The target is a DUF2846 domain-containing protein from Paraburkholderia, possibly just one domain of it: MAVATISVAACGATPAERVPFRAVPAERIVKAGYTEPGGGKIAVDVRRERTDNVVVRFRDVLVYVDGERVTDLMNGEYVVFFLSPGVHRLAVSTQFDPVRELQFLVTADPRYTNRASVTFKPDHRVELRRVAQ

The starting binder is a nanobody (VHH): QVQLQESGGGLVQAGGSLRLSCAASERLSSSSTSGWFRQAPGREREFLAQIKWSGGRAYYAESVKDRTTISRDNAKNTVYLEMNNLNADDTGIYFCAAFDKERSDTYPPSTYWGQGTQVTVSS

In silico complex, binder last:
Amino acid sequence: MAVATISVAACGATPAERVPFRAVPAERIVKAGYTEPGGGKIAVDVRRERTDNVVVRFRDVLVYVDGERVTDLMNGEYVVFFLSPGVHRLAVSTQFDPVRELQFLVTADPRYTNRASVTFKPDHRVELRRVAQ
Amino acid sequence: QVQLQESGGGLVQAGGSLRLSCAASERLSSSSTSGWFRQAPGREREFLAQIKWSGGRAYYAESVKDRTTISRDNAKNTVYLEMNNLNADDTGIYFCAAFDKERSDTYPPSTYWGQGTQVTVSS
């Protein structure tokens, strides 16, 4: 069922216009060590929600982990990081937005998801939020 | 460090037009994006327009798109903003900004901002 998959909007999603997110191509991962599984690392999914707003859909969303730029996200893309358990600094910026940073607890605790969502406010400012369980 | 210098502000009659320039002190790469913002007294800074240096593709805030043009001259390292049919709500300090992706490897990344130029629209 679509609700049971972590990458797909649930069965209750808007049925007519749902478009799957696309993975960031490997050539846009500019810093090694963040997208390779293993060693007790936990998958952390960061995705940029689709928008039709032409001002923001074409902005670069730069994605940082612990102060390092790892990749960017285009409209409707996601990236999966593999991070050690513990608090990480997960951040985004654009050409014109200052960094928005979360203190993001990466955890195996099933009460929490390891997912973050990137959106834009109506005033065109970028937003980064942890997705609730 | 890239410095941006706005010029062309001043007093403008309602119904008139403005043309602002933003010269960069260093050459910006083709991966750069420039933009224009403004800030009226007591309000937050407002996005107006952006342009990519490669290809010149421009995007505008909906509120001004019908009367606003952003352009660039790569040879002069300069970005322009033209806005027509001005009214009192257009009064404010106009800022240019630039972001060069080739210089974005630091944390936090550097967006370069000019000091701003005042535009005052009189009736």
């Amino acid at each position: 069922m679509a609700v049971a998959t972590i990458s797909v909007a649930a069965c209750g999603a808007t049925p007519a216009e749902r478009v799957p997110f696309r993975a960031v191509p490997a050539e846009r991962i500019v810093k090694a060590g963040y997208t390779e599984p293993g060693g007790g690392k936990i998958a952390v999914d960061v995705r940029r929600e689709r928008t039709d707003n032409v001002v923001v859909r074409f902005r670069d969303v730069l994605v940082y982990v612990d102060g390092e730029r790892v990749t960017d996200l285009m409209n409707g893309e996601y990236v999966v990081f593999f991070l050690s358990p513990g608090v990480h600094r997960l951040a985004v910026s654009t050409q014109f937005d200052p960094v928005r940073e979360l203190q993001f607890l990466v955890t195996a605790d099933p009460r929490y998801t390891n997912r973050a969502s990137v959106t834009f406010k109506p005033d065109h400012r970028v937003e980064l939020r942890r997705v609730a369980q | 460090q890239v410095q941006l210098q706005e010029s062309g502000g001043g007093l403008v009659q309602a119904g008139g037009s403005l043309r602002l320039s933003c010269a960069a002190s260093e050459r910006l790469s083709s991966s750069s994006t420039s933009g224009w913002f403004r800030q009226a007294p007591g309000r937050e800074r407002e996005f107006l327009a952006q342009i990519k240096w490669s290809g010149g593709r421009a995007y505008y805030a909906e509120s001004v798109k019908d009367r606003t043009t952003i352009s660039r001259d790569n040879a002069k390292n300069t970005v322009y903003l033209e806005m027509n049919n001005l009214n009192a709500d257009d009064t404010g300090i106009y800022f240019c900004a630039a972001f060069d992706k080739e210089r974005s490897d630091t944390y936090p990344p550097s967006t370069y901002w000019g000091q701003g130029t005042q535009v005052t629209v009189s009736s």

Residues are numbered sequentially along each chain, not by an antibody scheme. All structures are predicted, and every verdict on binding comes from scoring their interfaces, not from experiment.

The site spans helix, strand and loop. The target's loop residue F96 lies among binder T33, F37, Q50, A97 and T111, while its helical V55 and F58 meet binder F47 and Y59. The binder's CDR3 loop reaches the target's strands, where Y64 sits near the charged R69, D72 and E101.

Each variant is built on the best design so far, called the reference, and compared with it. The starting binder is the first reference.

Q: How does F99P/S104L/P108V, all in CDR3, compare with the starting binder?

A: It ranks far worse. In the reference, binder F99 rests against target L62 and Q95, while S104 grazes target R69 and P108 grazes target V99. The variant cannot be placed reliably on the target. Removing an aromatic ring and relocating a proline could reshape the loop, but no single replacement can be blamed.

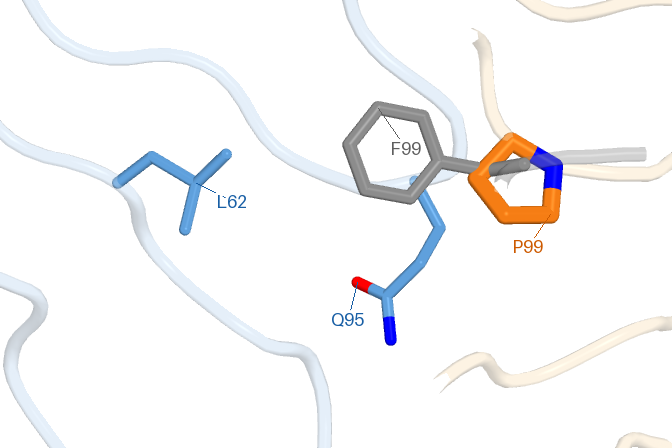
F99P beside target L62 and Q95, with the old side chain in gray, the new one in orange and target residues in blue. Here and below, any dashes link polar atoms that lie close in one sampled model; the text goes by what most predictions agree on, which may be fewer bonds.

Q: What does S104D do in CDR3?

A: It comes out ahead in the prediction and becomes the reference. Like the serine, the aspartate only brushes target R69. Elsewhere, framework F47 gains contact with target H124. A negative charge near an arginine may be favorable, but no salt bridge forms at 104, so the contacts explain little.

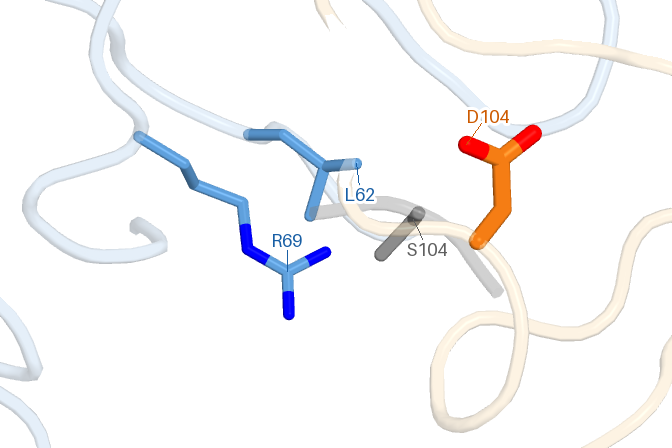
S104D with target L62 and R69.

Q: What happens with R57D/D104R/T111A, which alters CDR2 and CDR3?

A: The variant underperforms in silico and is dropped. Binder position 57 has no lasting target contact with either residue. R104 lies against target R69, bringing positive charges together. T111 donates or accepts a hydrogen bond at the backbone of target Q95, whereas alanine has no hydroxyl and only skims Q95 and F96. Binder Y107 also loses target A91, and P109 loses target V99. Repulsion and the missing bond are both plausible causes.

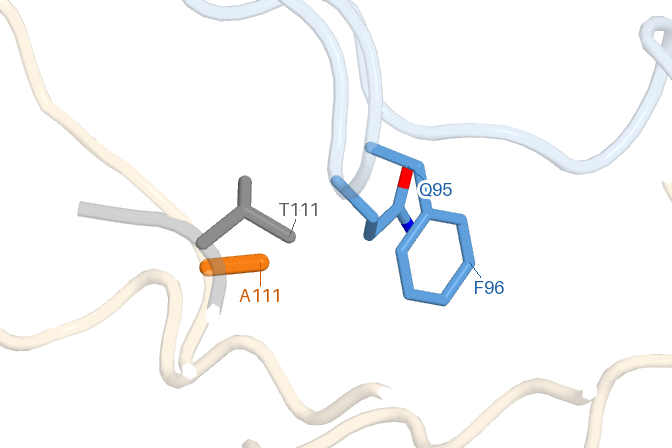
T111A with target Q95 and F96.

Q: How does Y59D/A97G/P108V fare, again across CDR2 and CDR3?

A: Predicted binding is much weaker, and the reference stays. Binder Y59, A97 and P108 lie against target F58, F96 and V99, respectively, all nonpolar partners. The variant has no dependable binding position. Aspartate is a poor match for a phenyl ring and glycine offers no side chain, though their effects cannot be separated from that of P108V.

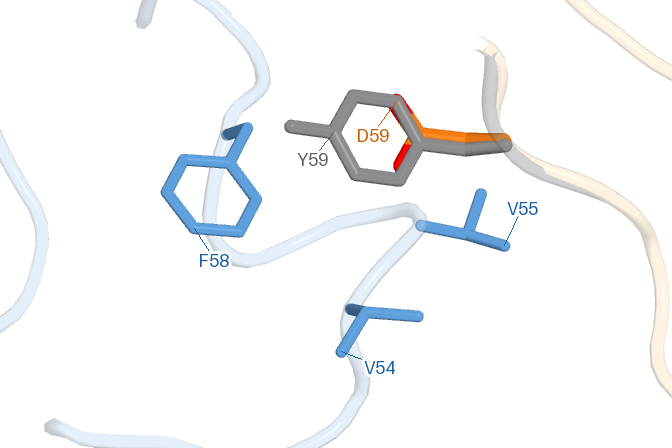
Y59D with target V54, V55 and F58, the variant overlaid on the earlier design's pose.

Q: What is the effect of Y107L in CDR3?

A: It ranks far worse and is discarded. Binder Y107 fits against target Y64, G67, A91 and V99 and hydrogen-bonds to E101. With leucine, the prediction settles on no clear arrangement. Leucine is nonpolar but shorter and branched, suggesting that hydrophobicity alone cannot replace a flat ring with a polar tip.

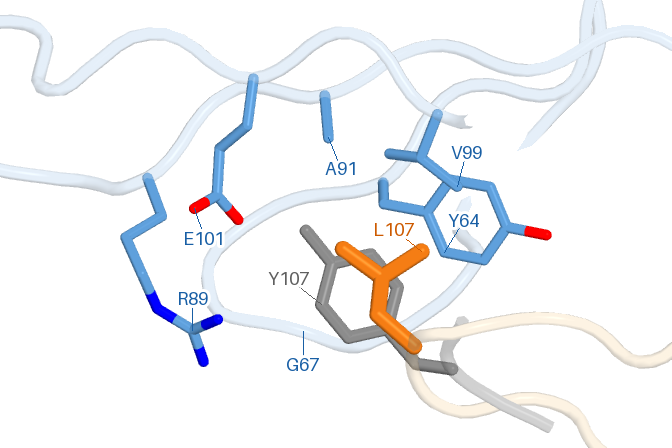
Y107L with target Y64, G67, R89, A91, V99 and E101.

Q: How does Y107R compare?

A: This variant comes out far behind in the prediction, leaving the reference unchanged. Its placement is too uncertain to read contacts from. Arginine could in principle pair with target E101, but a flexible, charged chain probably substitutes poorly for the ring against target Y64 and V99.

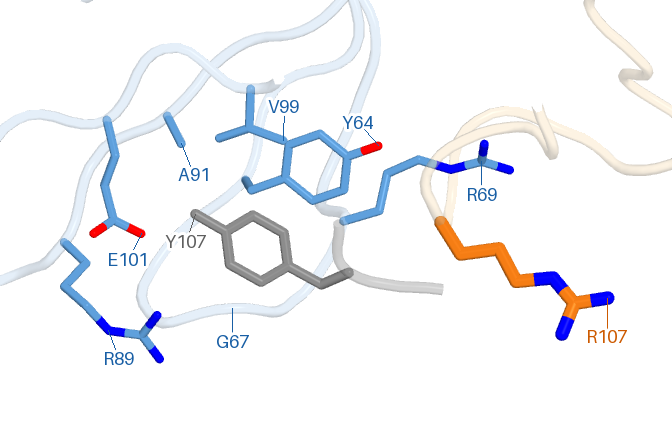
Y107R with target Y64, G67, R69, R89, A91, V99 and E101, the variant overlaid on the earlier design's pose.

Q: And Y107D?

A: Predicted binding is far weaker, so tyrosine stays. Again no reliable complex emerges. Aspartate is too short to cover the same surface and would bring negative charge toward target E101. The loss of the aromatic ring, common to these replacements at 107, is the simplest explanation.

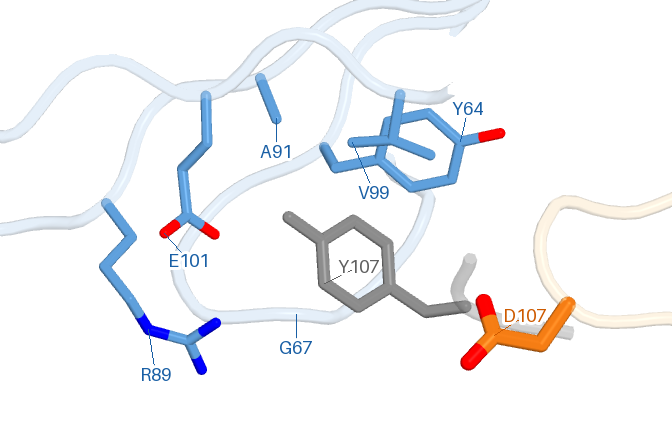
Y107D with target Y64, G67, R89, A91, V99 and E101.

Q: What comes of T33S/G56D/T111A, with a replacement in each CDR?

A: It underperforms heavily in silico and is set aside. Binder T33 sits against target F96, which the smaller serine only grazes. Position 56 stays out of regular contact. A111 meets F96 but lacks the hydrogen bond to the target's Q95 backbone, and binder F47 loses target H124.

New contacts do appear: binder K52 forms a salt bridge with target D60, R57 meets target F58, and F99 meets F96. Trimming the threonines around Q95 and F96 may outweigh these gains, but neither replacement is tested alone.

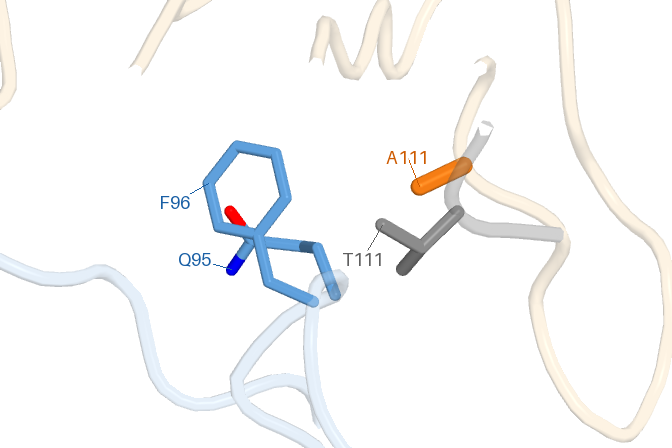
T111A with target Q95 and F96.

Q: What does P108N do in CDR3?

A: The variant ranks far worse and is not kept. Binder P108 leans on target V99, and with asparagine the binder finds no trustworthy placement. Proline restricts the backbone, so it may hold neighboring Y107 in position. This would also fit the results for both variants containing P108V, although they carry other replacements.

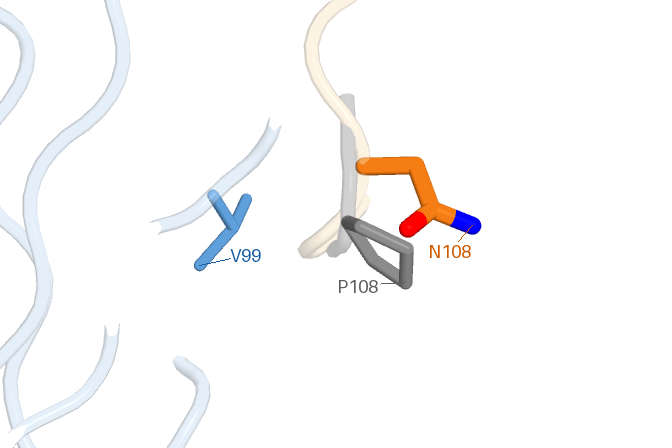
P108N with target V99.

Q: How does D105W, in CDR3, fare?

A: It outperforms the reference by a wide margin in silico and takes its place, joining S104D. Binder D105 forms a salt bridge with target R69 in the starting design, but has no steady partner in the S104D reference. Tryptophan spreads across target V30, L62, Y64, R69, T71 and D72, and a backbone hydrogen bond links it to R69.

Nearby, binder T106 gains a backbone hydrogen bond with target Y64, and Y107 gains a hydrogen bond to target R89. Y107 gives up target A91, and P108 and P109 give up target V99. The gain likely comes from the broad indole ring covering nonpolar surface, including the carbon portions of polar side chains.

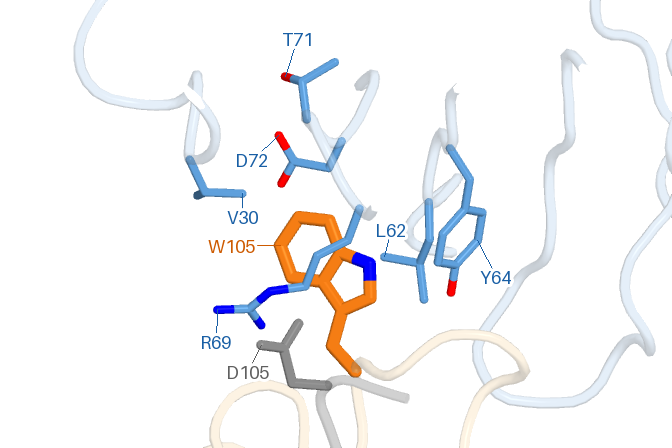
D105W with target V30, L62, Y64, R69, T71 and D72.

Q: What follows from Y107F?

A: It comes out behind in the prediction, and Y107 is retained. Phenylalanine keeps the ring against target Y64, G67 and V99 and adds A91, but cannot hydrogen-bond to target R89 and E101. Binder K101 loses its salt bridge with target D72, and W105 loses target L62 and Y64, despite a few new contacts elsewhere. The ring appears sufficient to preserve a binding position, while the hydroxyl seems to refine the fit.

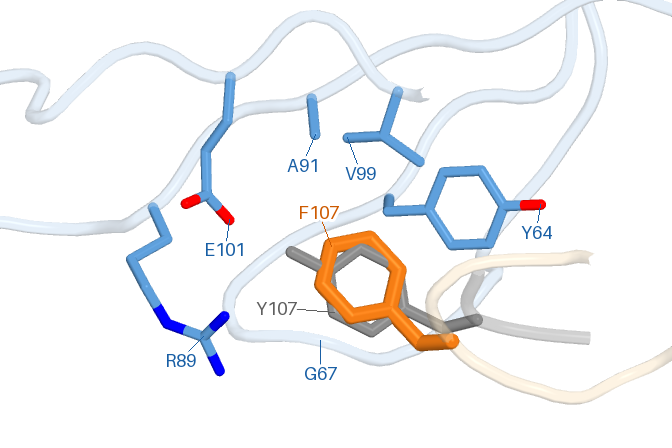
Y107F with target Y64, G67, R89, A91, V99 and E101.

Q: What about T111Y in CDR3?

A: It ranks about level with the reference, which keeps T111. Tyrosine trades the hydrogen bond to the target's Q95 backbone for bonds to the backbone of T94 and D97, and lies along target Q95, F96, D97 and P98. Binder T106 loses its bond to target Y64 while W105 gains one, and P109 shifts from target S93 to V99. These exchanges may cancel out: a larger footprint need not improve the prediction.

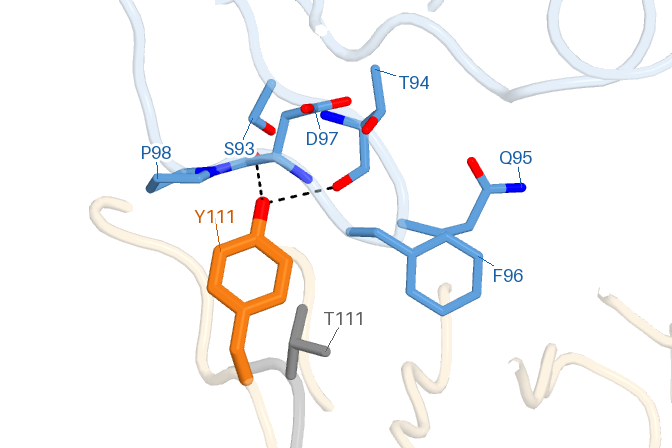
T111Y with target S93, T94, Q95, F96, D97 and P98.

Q: How does S34V/K52L/S110N, spread over the three CDRs, compare?

A: Predicted binding is stronger, and all three replacements enter the reference. Binder V34 only brushes target F96, as serine does. L52 loses the lysine's faint contact with target F58, and position 110 has no regular partner before or after. Binder P109 also loses target Y64. These contacts do not explain the gain, and no one replacement can take the credit.

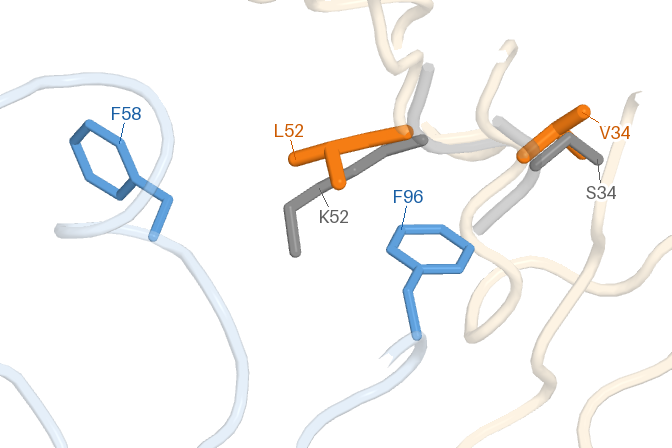
S34V and K52L with target F58 and F96.

Q: What is the effect of F99Y in CDR3?

A: The variant underperforms badly in silico, so F99 stays. Both rings contact target L62 and Q95. The losses are in the framework, where binder R45 loses its backbone hydrogen bond with target R125, and F47 loses target R59 and H124. The added hydroxyl may be hard to accommodate and may shift the binder, though the local contacts do not show this.

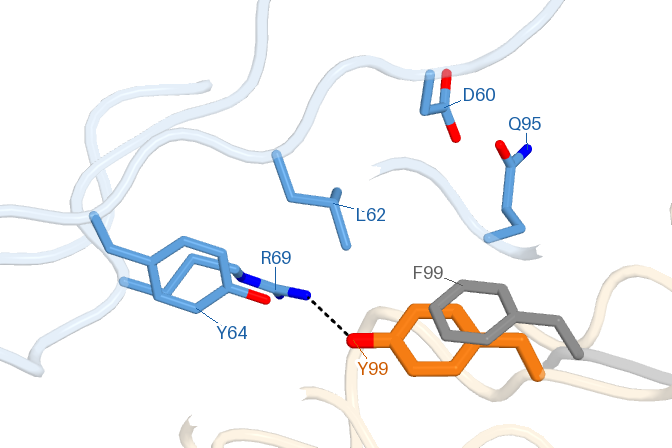
F99Y with target D60, L62, Y64, R69 and Q95.

Q: What does W105D do?

A: It ranks far worse, and tryptophan is kept. The restored aspartate makes no lasting contact, vacating the surface around target L62, Y64 and R69. Binder R45, T106 and Y107 lose their hydrogen bonds with target R125, Y64 and R89, respectively. Binder K101 and D104 gain backbone hydrogen bonds with R69, and Q50 meets target F96, but evidently these do not compensate. This reversal supports the value of the large ring at 105.

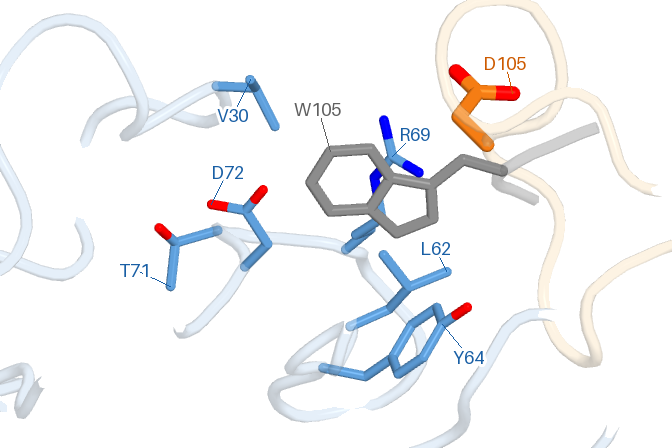
W105D with target V30, L62, Y64, R69, T71 and D72.

Q: How does Y107L fare in the present reference?

A: It comes out far behind in the prediction and is dropped. Tyrosine here contacts target Y64, G67 and V99 and hydrogen-bonds to R89 and E101. With leucine the binder's placement is again unresolved, suggesting that W105 cannot make up for losing the ring at 107.

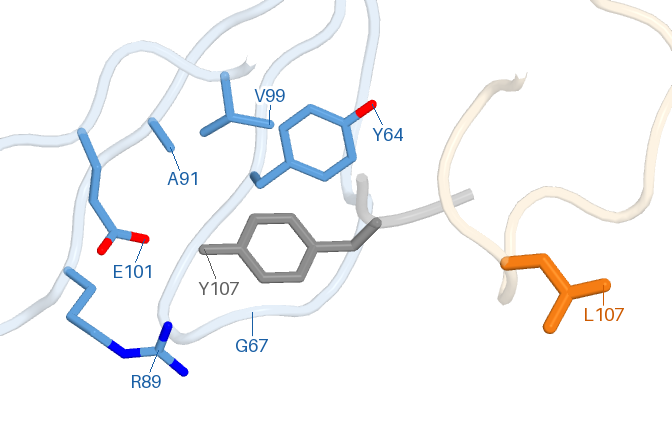
Y107L with target Y64, G67, R89, A91, V99 and E101, the variant overlaid on the earlier design's pose.

The best design overall carries S34V/K52L/S104D/D105W/S110N. It ranks far better than the start, and its interface is predicted with confidence.

Its sequence is: QVQLQESGGGLVQAGGSLRLSCAASERLSSSSTVGWFRQAPGREREFLAQILWSGGRAYYAESVKDRTTISRDNAKNTVYLEMNNLNADDTGIYFCAAFDKERDWTYPPNTYWGQGTQVTVSS

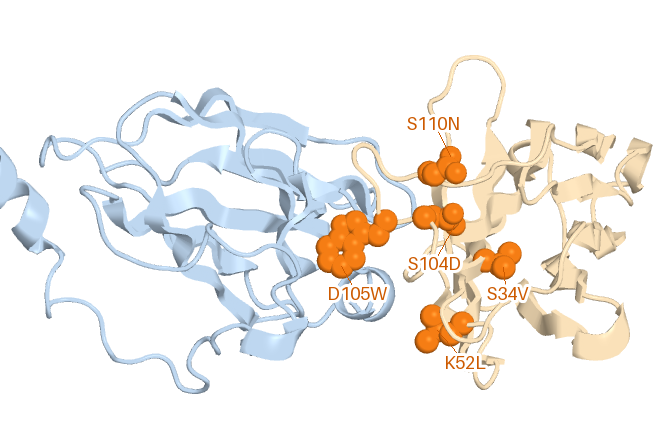
The final complex, with the target in pale blue, the binder in pale orange and the side chains that differ from the start as orange spheres.

For this target, the predictions favor a CDR3 with well-placed aromatic residues. Binder position 105 suits tryptophan, covering the surface around target L62, Y64 and R69. Position 107 suits tyrosine, with its ring against target Y64 and V99 and its hydroxyl reaching R89 and E101. Position 99 prefers phenylalanine to tyrosine. Proline is favored at 108, and aspartate over serine at 104. At 111, threonine and tyrosine do about equally well, and both hydrogen-bond to the target's loop backbone.

Other modelled contacts look worth preserving, though none is tested alone. Binder T33, F37 and A97 surround target F96, F47 and Y59 cover the helical patch at target V54, V55 and F58, and K101 pairs with target D60 and D72.

The predictions argue against leucine or charged residues at 107, aspartate at 105 and asparagine at 108. With less certainty, they also discourage a positive charge at 104 beside target R69 and smaller side chains around target F96.